# Side-chain swaps in an antibody Fv modelled against a ParB/Sulfiredoxin domain-containing protein

The target is a ParB/Sulfiredoxin domain-containing protein from Mycoplasmatota.

Target sequence: MKYKRYQININNIIPQQHYLSRDKYKSVEKSKLDLSDYGDIFVIEYKDKVFSVDGHHRLFYLYKNGVTQVNVVCELSDNEHKLYQILADESLELGLKSISDLENKFIDDYEEYKRLWIDKCQKILKEECN

Starting Fv, numbered sequentially along each chain: VH: EVKLEESGGGLVQPGGSMKLSCAASGFTDGIRAMDWVRQSPEKGLEWVAEISKAGFILAIHYAESVKGRFTVSRDDSKSSVYLQMNSLRAEDTGIYYCSGNVFEYWGQGTLVTVSA VL: QVVLTQSPGIMSASPGEKVTITCSASSSDDELYWFQQKPGTSPKLWIYSTTKRASGVPARFRGSGSGTSYSLTISRMEAEDAATYYCQQMGENSVTFGGGTKLEIK

All structures and changes in binding described here are computed predictions, not measurements.

## 1. Heavy-chain R32->K

Heavy-chain R32, in CDR-H1, packs against target F42 and forms a salt bridge with target D54, close to the like charge of target R58. The swap is predicted to improve binding, and this mutant becomes the parent. Lysine keeps the same partners, so the contacts do not explain the gain, though a smaller cationic group may fit more easily beside R58.

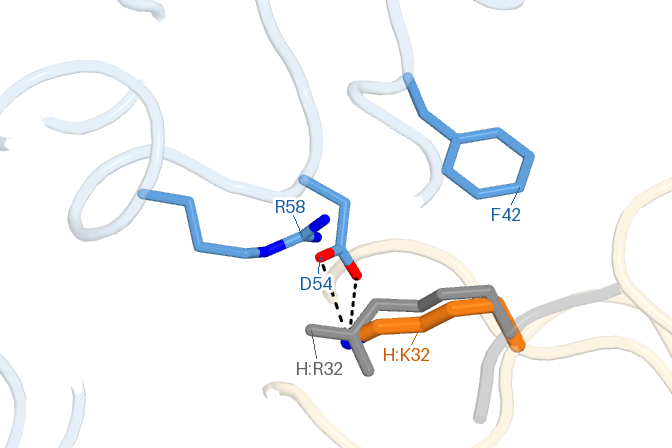
Heavy-chain R32->K beside target F42, D54 and R58, with the old side chain gray, the new one orange and target residues blue. Each close-up shows one of several predicted models, with close polar atoms joined by dashes; a bond that most other predictions lack is treated as absent in the text.

## 2. Light-chain D29->Q + Y48->D

Light-chain D29, in CDR-L1, pairs with the charge of target K2, while framework Y48 lies against target R5. The mutant is expected to be a much weaker binder, and the parent stands. Q29 finds no steady partner, and D48 forms a salt bridge to R5. The new ion pair apparently cannot make up for the lost one and the lost aromatic packing, although the swaps' shares are unresolved.

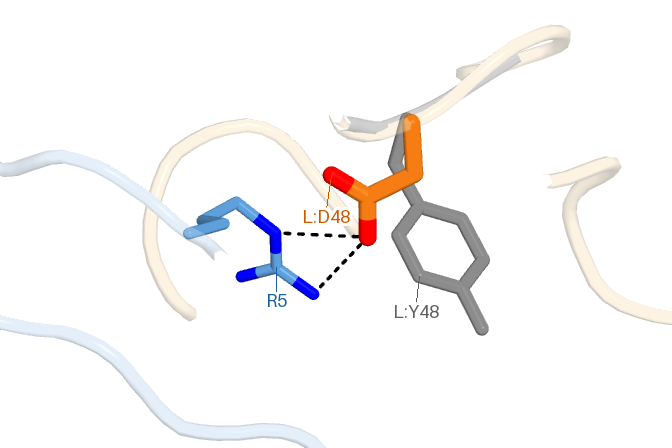
Light-chain Y48->D at target R5, with the old binder laid onto the new pose.

## 3. Light-chain G91->I

Light-chain G91, in CDR-L3, makes a backbone-to-backbone hydrogen bond with target K2. The predicted effect is negative, so glycine stays. Isoleucine loses that bond and settles on nothing else. Its branched side chain may disfavor the loop shape that the bond requires.

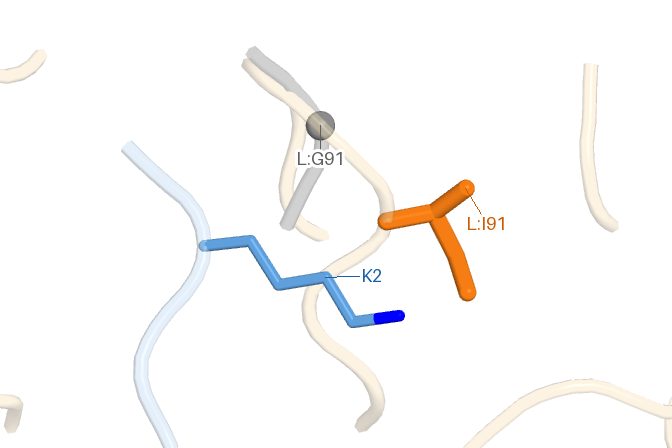
Light-chain G91->I near target K2.

## 4. Heavy-chain T28->Y

Heavy-chain T28, in CDR-H1, rests on target L33. Predicted binding is essentially unchanged, and threonine is retained. Tyrosine reaches target S31 and R58 as well as L33, but the wider contact brings no evident benefit.

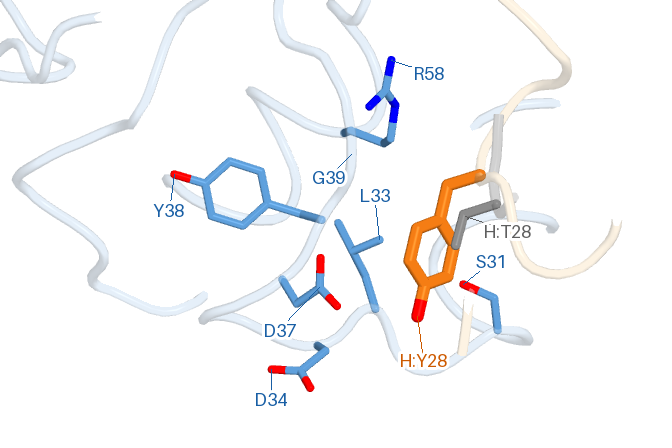
Heavy-chain T28->Y among target residues including S31, L33 and R58.

## 5. Light-chain D29->S

This swap alters only light-chain D29, the salt-bridge partner of target K2. It is predicted to impair binding and is dropped. Serine makes no lasting contact, and K2 pairs instead with heavy-chain D35 and E50. Since both neutral replacements lose the original bridge, a carboxylate at light-chain 29 appears valuable even when other acids are within reach.

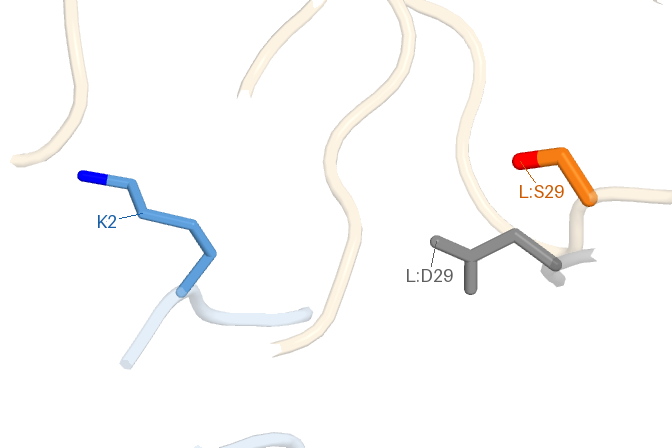
Light-chain D29->S near target K2.

## 6. Heavy-chain A33->V + light-chain E92->Y

Heavy-chain A33, in CDR-H1, only grazes target Y3 and F42. Light-chain E92, in CDR-L3, lies against target D78, which shares its charge. The mutant is superior by the score, and both swaps pass into the new parent.

Valine now packs on both aromatic rings, while tyrosine covers target K2, L76, S77 and D78. Light-chain M90 also gains a backbone hydrogen bond to K2. Better nonpolar filling and relief of charge repulsion are both plausible causes, which this mutant alone cannot separate.

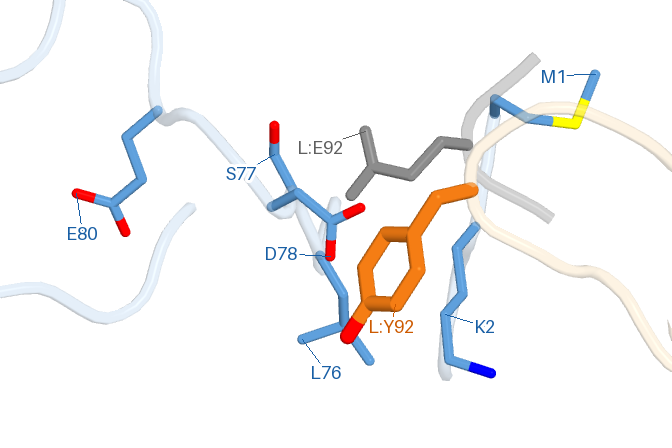
Light-chain E92->Y among target residues including K2, L76, S77 and D78.

## 7. Heavy-chain K32->W

Heavy-chain K32 leans on target F42 and bridges to target D54. The swap is predicted to impair binding severely, so lysine remains. Tryptophan still touches F42 but loses D54. Arginine and lysine both supply that salt bridge, which suggests that the site needs a positive charge more than a large hydrophobic surface.

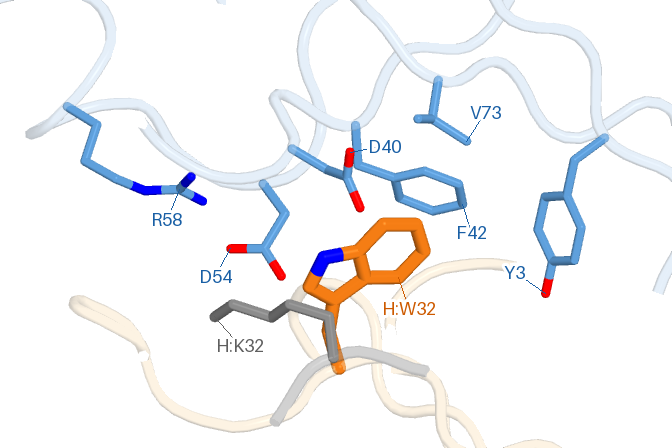
Heavy-chain K32->W among target residues including F42, D54 and R58.

## 8. Light-chain M90->E

Light-chain M90, in CDR-L3, packs on target Y3 and hydrogen-bonds through its backbone to target K2. A weaker binder is expected, and the parent is kept. Glutamate lies against K2 and bonds to the backbone of Y3, but no longer packs on that residue. Heavy-chain E50 also loses its hydrogen bond to Y3. A carboxylate is probably a poor substitute for methionine beside an aromatic ring.

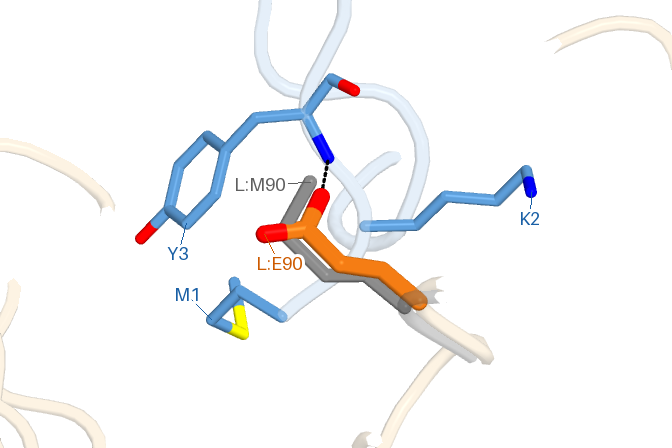
Light-chain M90->E beside target M1, K2 and Y3.

## 9. Light-chain K52->N + Y92->E

Light-chain K52, in CDR-L2, makes only glancing contact with target R5 and Y6, whereas Y92 spreads over target K2 and L76 to D78. The pair is inferior by the score and is not carried forward. N52 has no steady contact, E92 merely brushes target M1 and K2, and the backbone bond from light-chain M90 to K2 disappears. Lost packing could contribute, but either swap might be responsible.

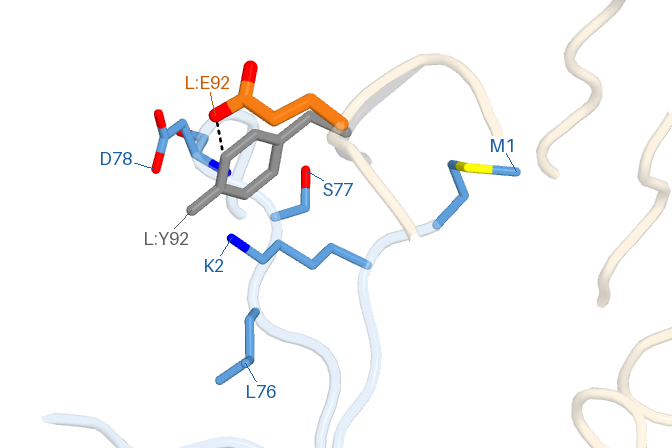
Light-chain Y92->E near target M1, K2, L76, S77 and D78.

## 10. Heavy-chain A54->I

Heavy-chain A54, in CDR-H2, touches target F42 and makes a backbone hydrogen bond to target Y84. The predicted effect is positive, making this mutant the parent. Isoleucine preserves both interactions and extends to target Y3. It probably fills space that alanine leaves open on the aromatic patch shared with heavy-chain V33.

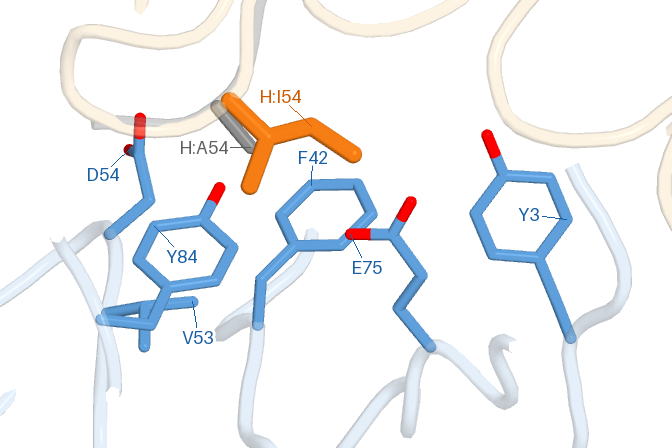
Heavy-chain A54->I among target residues including Y3, F42 and Y84.

## 11. Light-chain S94->K

Light-chain S94, in CDR-L3, scarcely reaches target M1. The predicted effect is neutral, and serine stays. Lysine is just as loosely engaged, so its charge seems to have nothing to act on.

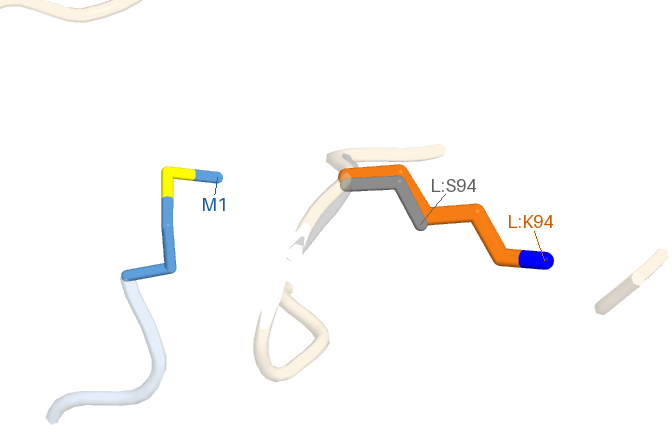
Light-chain S94->K near target M1.

## 12. Light-chain Y92->E

Light-chain Y92, which covers target K2, L76, S77 and D78, is now swapped on its own. The mutant is level with the parent by the score, and tyrosine is kept. Glutamate packs only on S77, so the ring's broad contact appears dispensable. Although the parents differ, this points toward heavy-chain A33->V for the gain in mutant 6, and toward light-chain K52->N, alone or in combination, for the loss in mutant 9.

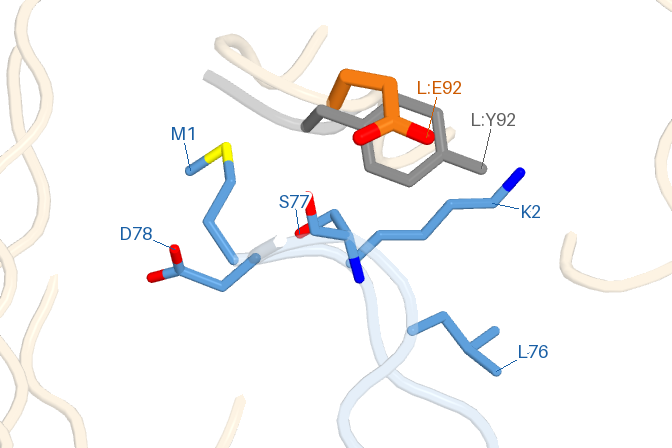
Light-chain Y92->E beside target S77 and nearby M1, K2, L76 and D78.

## 13. Light-chain V95->Y

Light-chain V95, in CDR-L3, is in marginal contact with target M1. The mutant is expected to bind about as well as the parent, which stands. Tyrosine packs on M1 and hydrogen-bonds to its backbone. Extra contact with a chain terminus, often a mobile region, may be worth little.

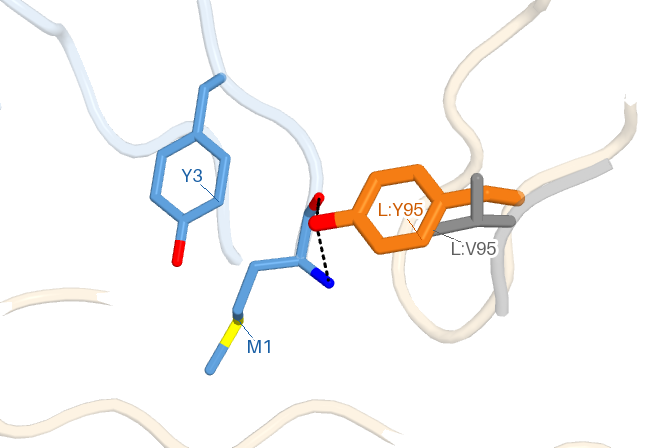
Light-chain V95->Y near target M1 and Y3.

## 14. Heavy-chain I54->W + V102->D

Heavy-chain I54 sits on target Y3 and F42 and bonds through its backbone to target Y84. V102, in CDR-H3, also packs on Y3. The predicted effect is strongly negative, and both swaps are discarded. The complex cannot be modelled with confidence, so no new contacts can be assigned. Crowding by tryptophan or a charge forced against the aromatic patch could each be the cause.

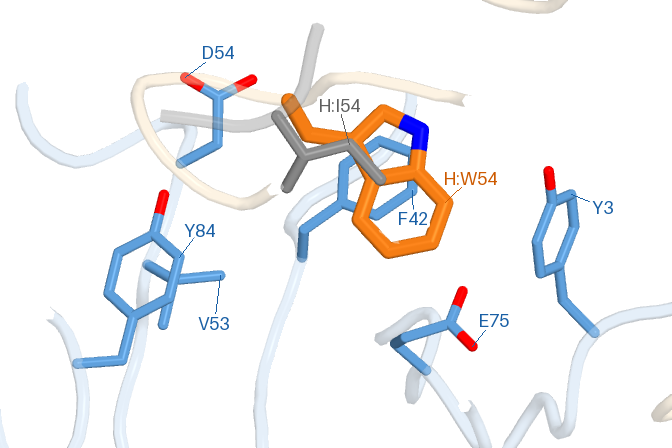
Heavy-chain I54->W among target residues including Y3, F42 and Y84.

## 15. Heavy-chain I57->Y + V102->W

Heavy-chain I57, in CDR-H2, rests on target H81, L83 and Y84, and V102 on target Y3. Together the swaps are predicted to impair binding, leaving the parent in place.

Y57 adds contact with target L125 and hydrogen bonds to E128 and the backbone of K82 and L83. W102 extends to target F42 and V73 and bonds to the M1 backbone. However, heavy-chain V33 loses its packing on Y3 and F42, and K32 its packing on target D54. The larger rings may displace well-fitted neighbors, though neither is tested alone.

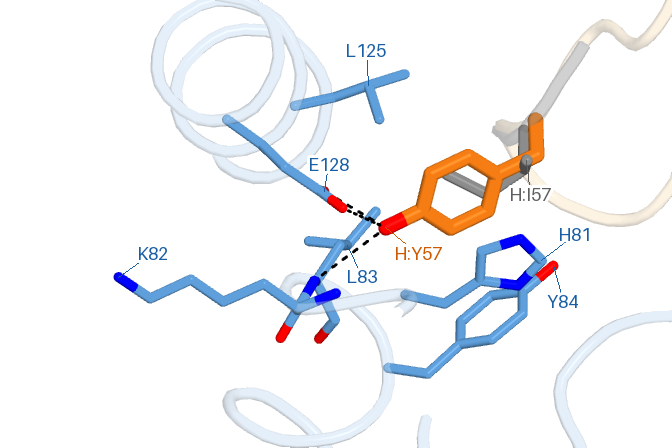
Heavy-chain I57->Y beside target H81, K82, L83, Y84, L125 and E128.

## 16. Heavy-chain F56->N + light-chain Y92->G

Heavy-chain F56, in CDR-H2, nestles among target L83, W117, I118, C121 and Q122, while light-chain Y92 covers target K2 and L76 to D78. This mutant is expected to be a weaker binder and is set aside. N56 retains only C121, and G92 just skims target M1. Because position 92 tolerates glutamate, the loss of phenylalanine from a largely hydrophobic site is the likelier cause, although glycine could also loosen CDR-L3.

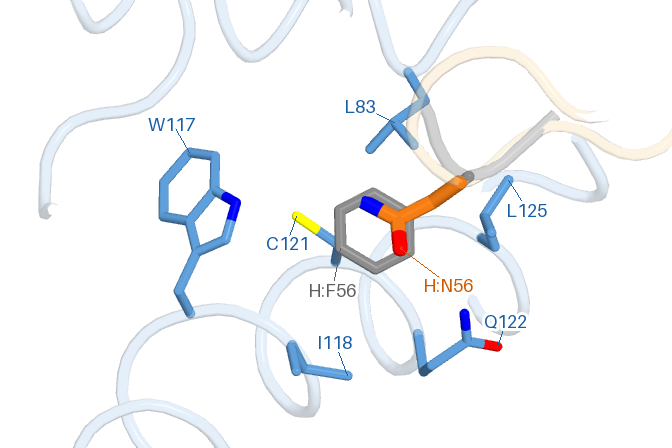
Heavy-chain F56->N among target L83, W117, I118, C121, Q122 and L125.

## 17. Light-chain G91->L

In the present parent, light-chain G91 makes only faint contact with target M1 and K2. Predicted binding hardly changes, and glycine is retained. Leucine is equally detached. The contrast with isoleucine in mutant 3 may arise because position 91 no longer has a backbone bond to lose, or because leucine branches farther from the backbone.

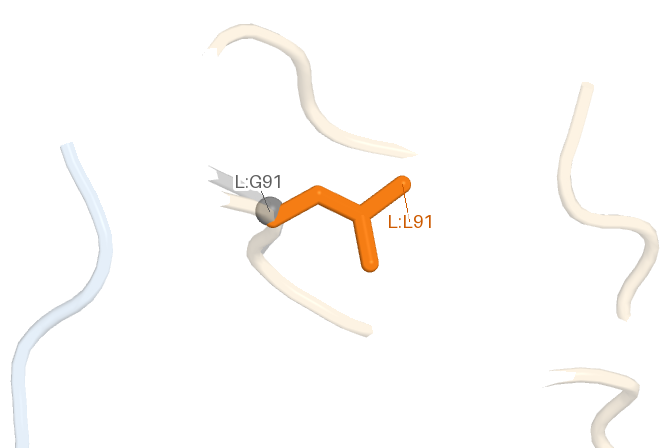
Light-chain G91->L, with no target residue close enough to be drawn.

## The resulting design and the target's preferences

The best design overall is mutant 10, which carries heavy-chain R32->K + A33->V + A54->I and light-chain E92->Y. It is expected to be a much stronger binder than the starting Fv, and its interface is modelled with confidence.

Final sequence: VH: EVKLEESGGGLVQPGGSMKLSCAASGFTDGIKVMDWVRQSPEKGLEWVAEISKIGFILAIHYAESVKGRFTVSRDDSKSSVYLQMNSLRAEDTGIYYCSGNVFEYWGQGTLVTVSA VL: QVVLTQSPGIMSASPGEKVTITCSASSSDDELYWFQQKPGTSPKLWIYSTTKRASGVPARFRGSGSGTSYSLTISRMEAEDAATYYCQQMGYNSVTFGGGTKLEIK

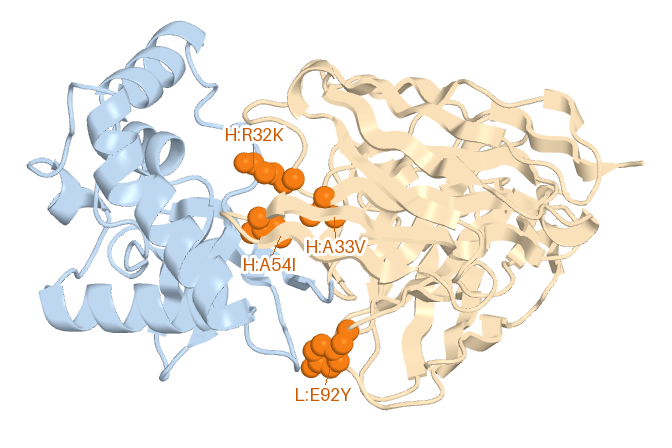
The whole final complex, with the target pale blue, the binder pale orange and the side chains that differ from the start as orange spheres.

The predictions favor medium-sized nonpolar side chains around target Y3 and F42: isoleucine at heavy-chain 54 and methionine at light-chain 90, with valines at heavy-chain 33 and 102 supported less directly. They also favor a cation at heavy-chain 32 for target D54, preferably lysine, and an acid at light-chain 29 for target K2. Evidence from paired swaps supports keeping phenylalanine at heavy-chain 56 against the target's helices and, more tentatively, tyrosine at light-chain 48 against target R5.

Heavy-chain 28 and light-chain 92, 94 and 95 tolerate the single swaps made from their retained residues, while glycine remains the cautious choice at light-chain 91. The changes to avoid, on these predictions, are removing either salt bridge, placing acids against target Y3, and crowding the Y3 and F42 patch with tryptophan, even when the larger residue makes more contacts.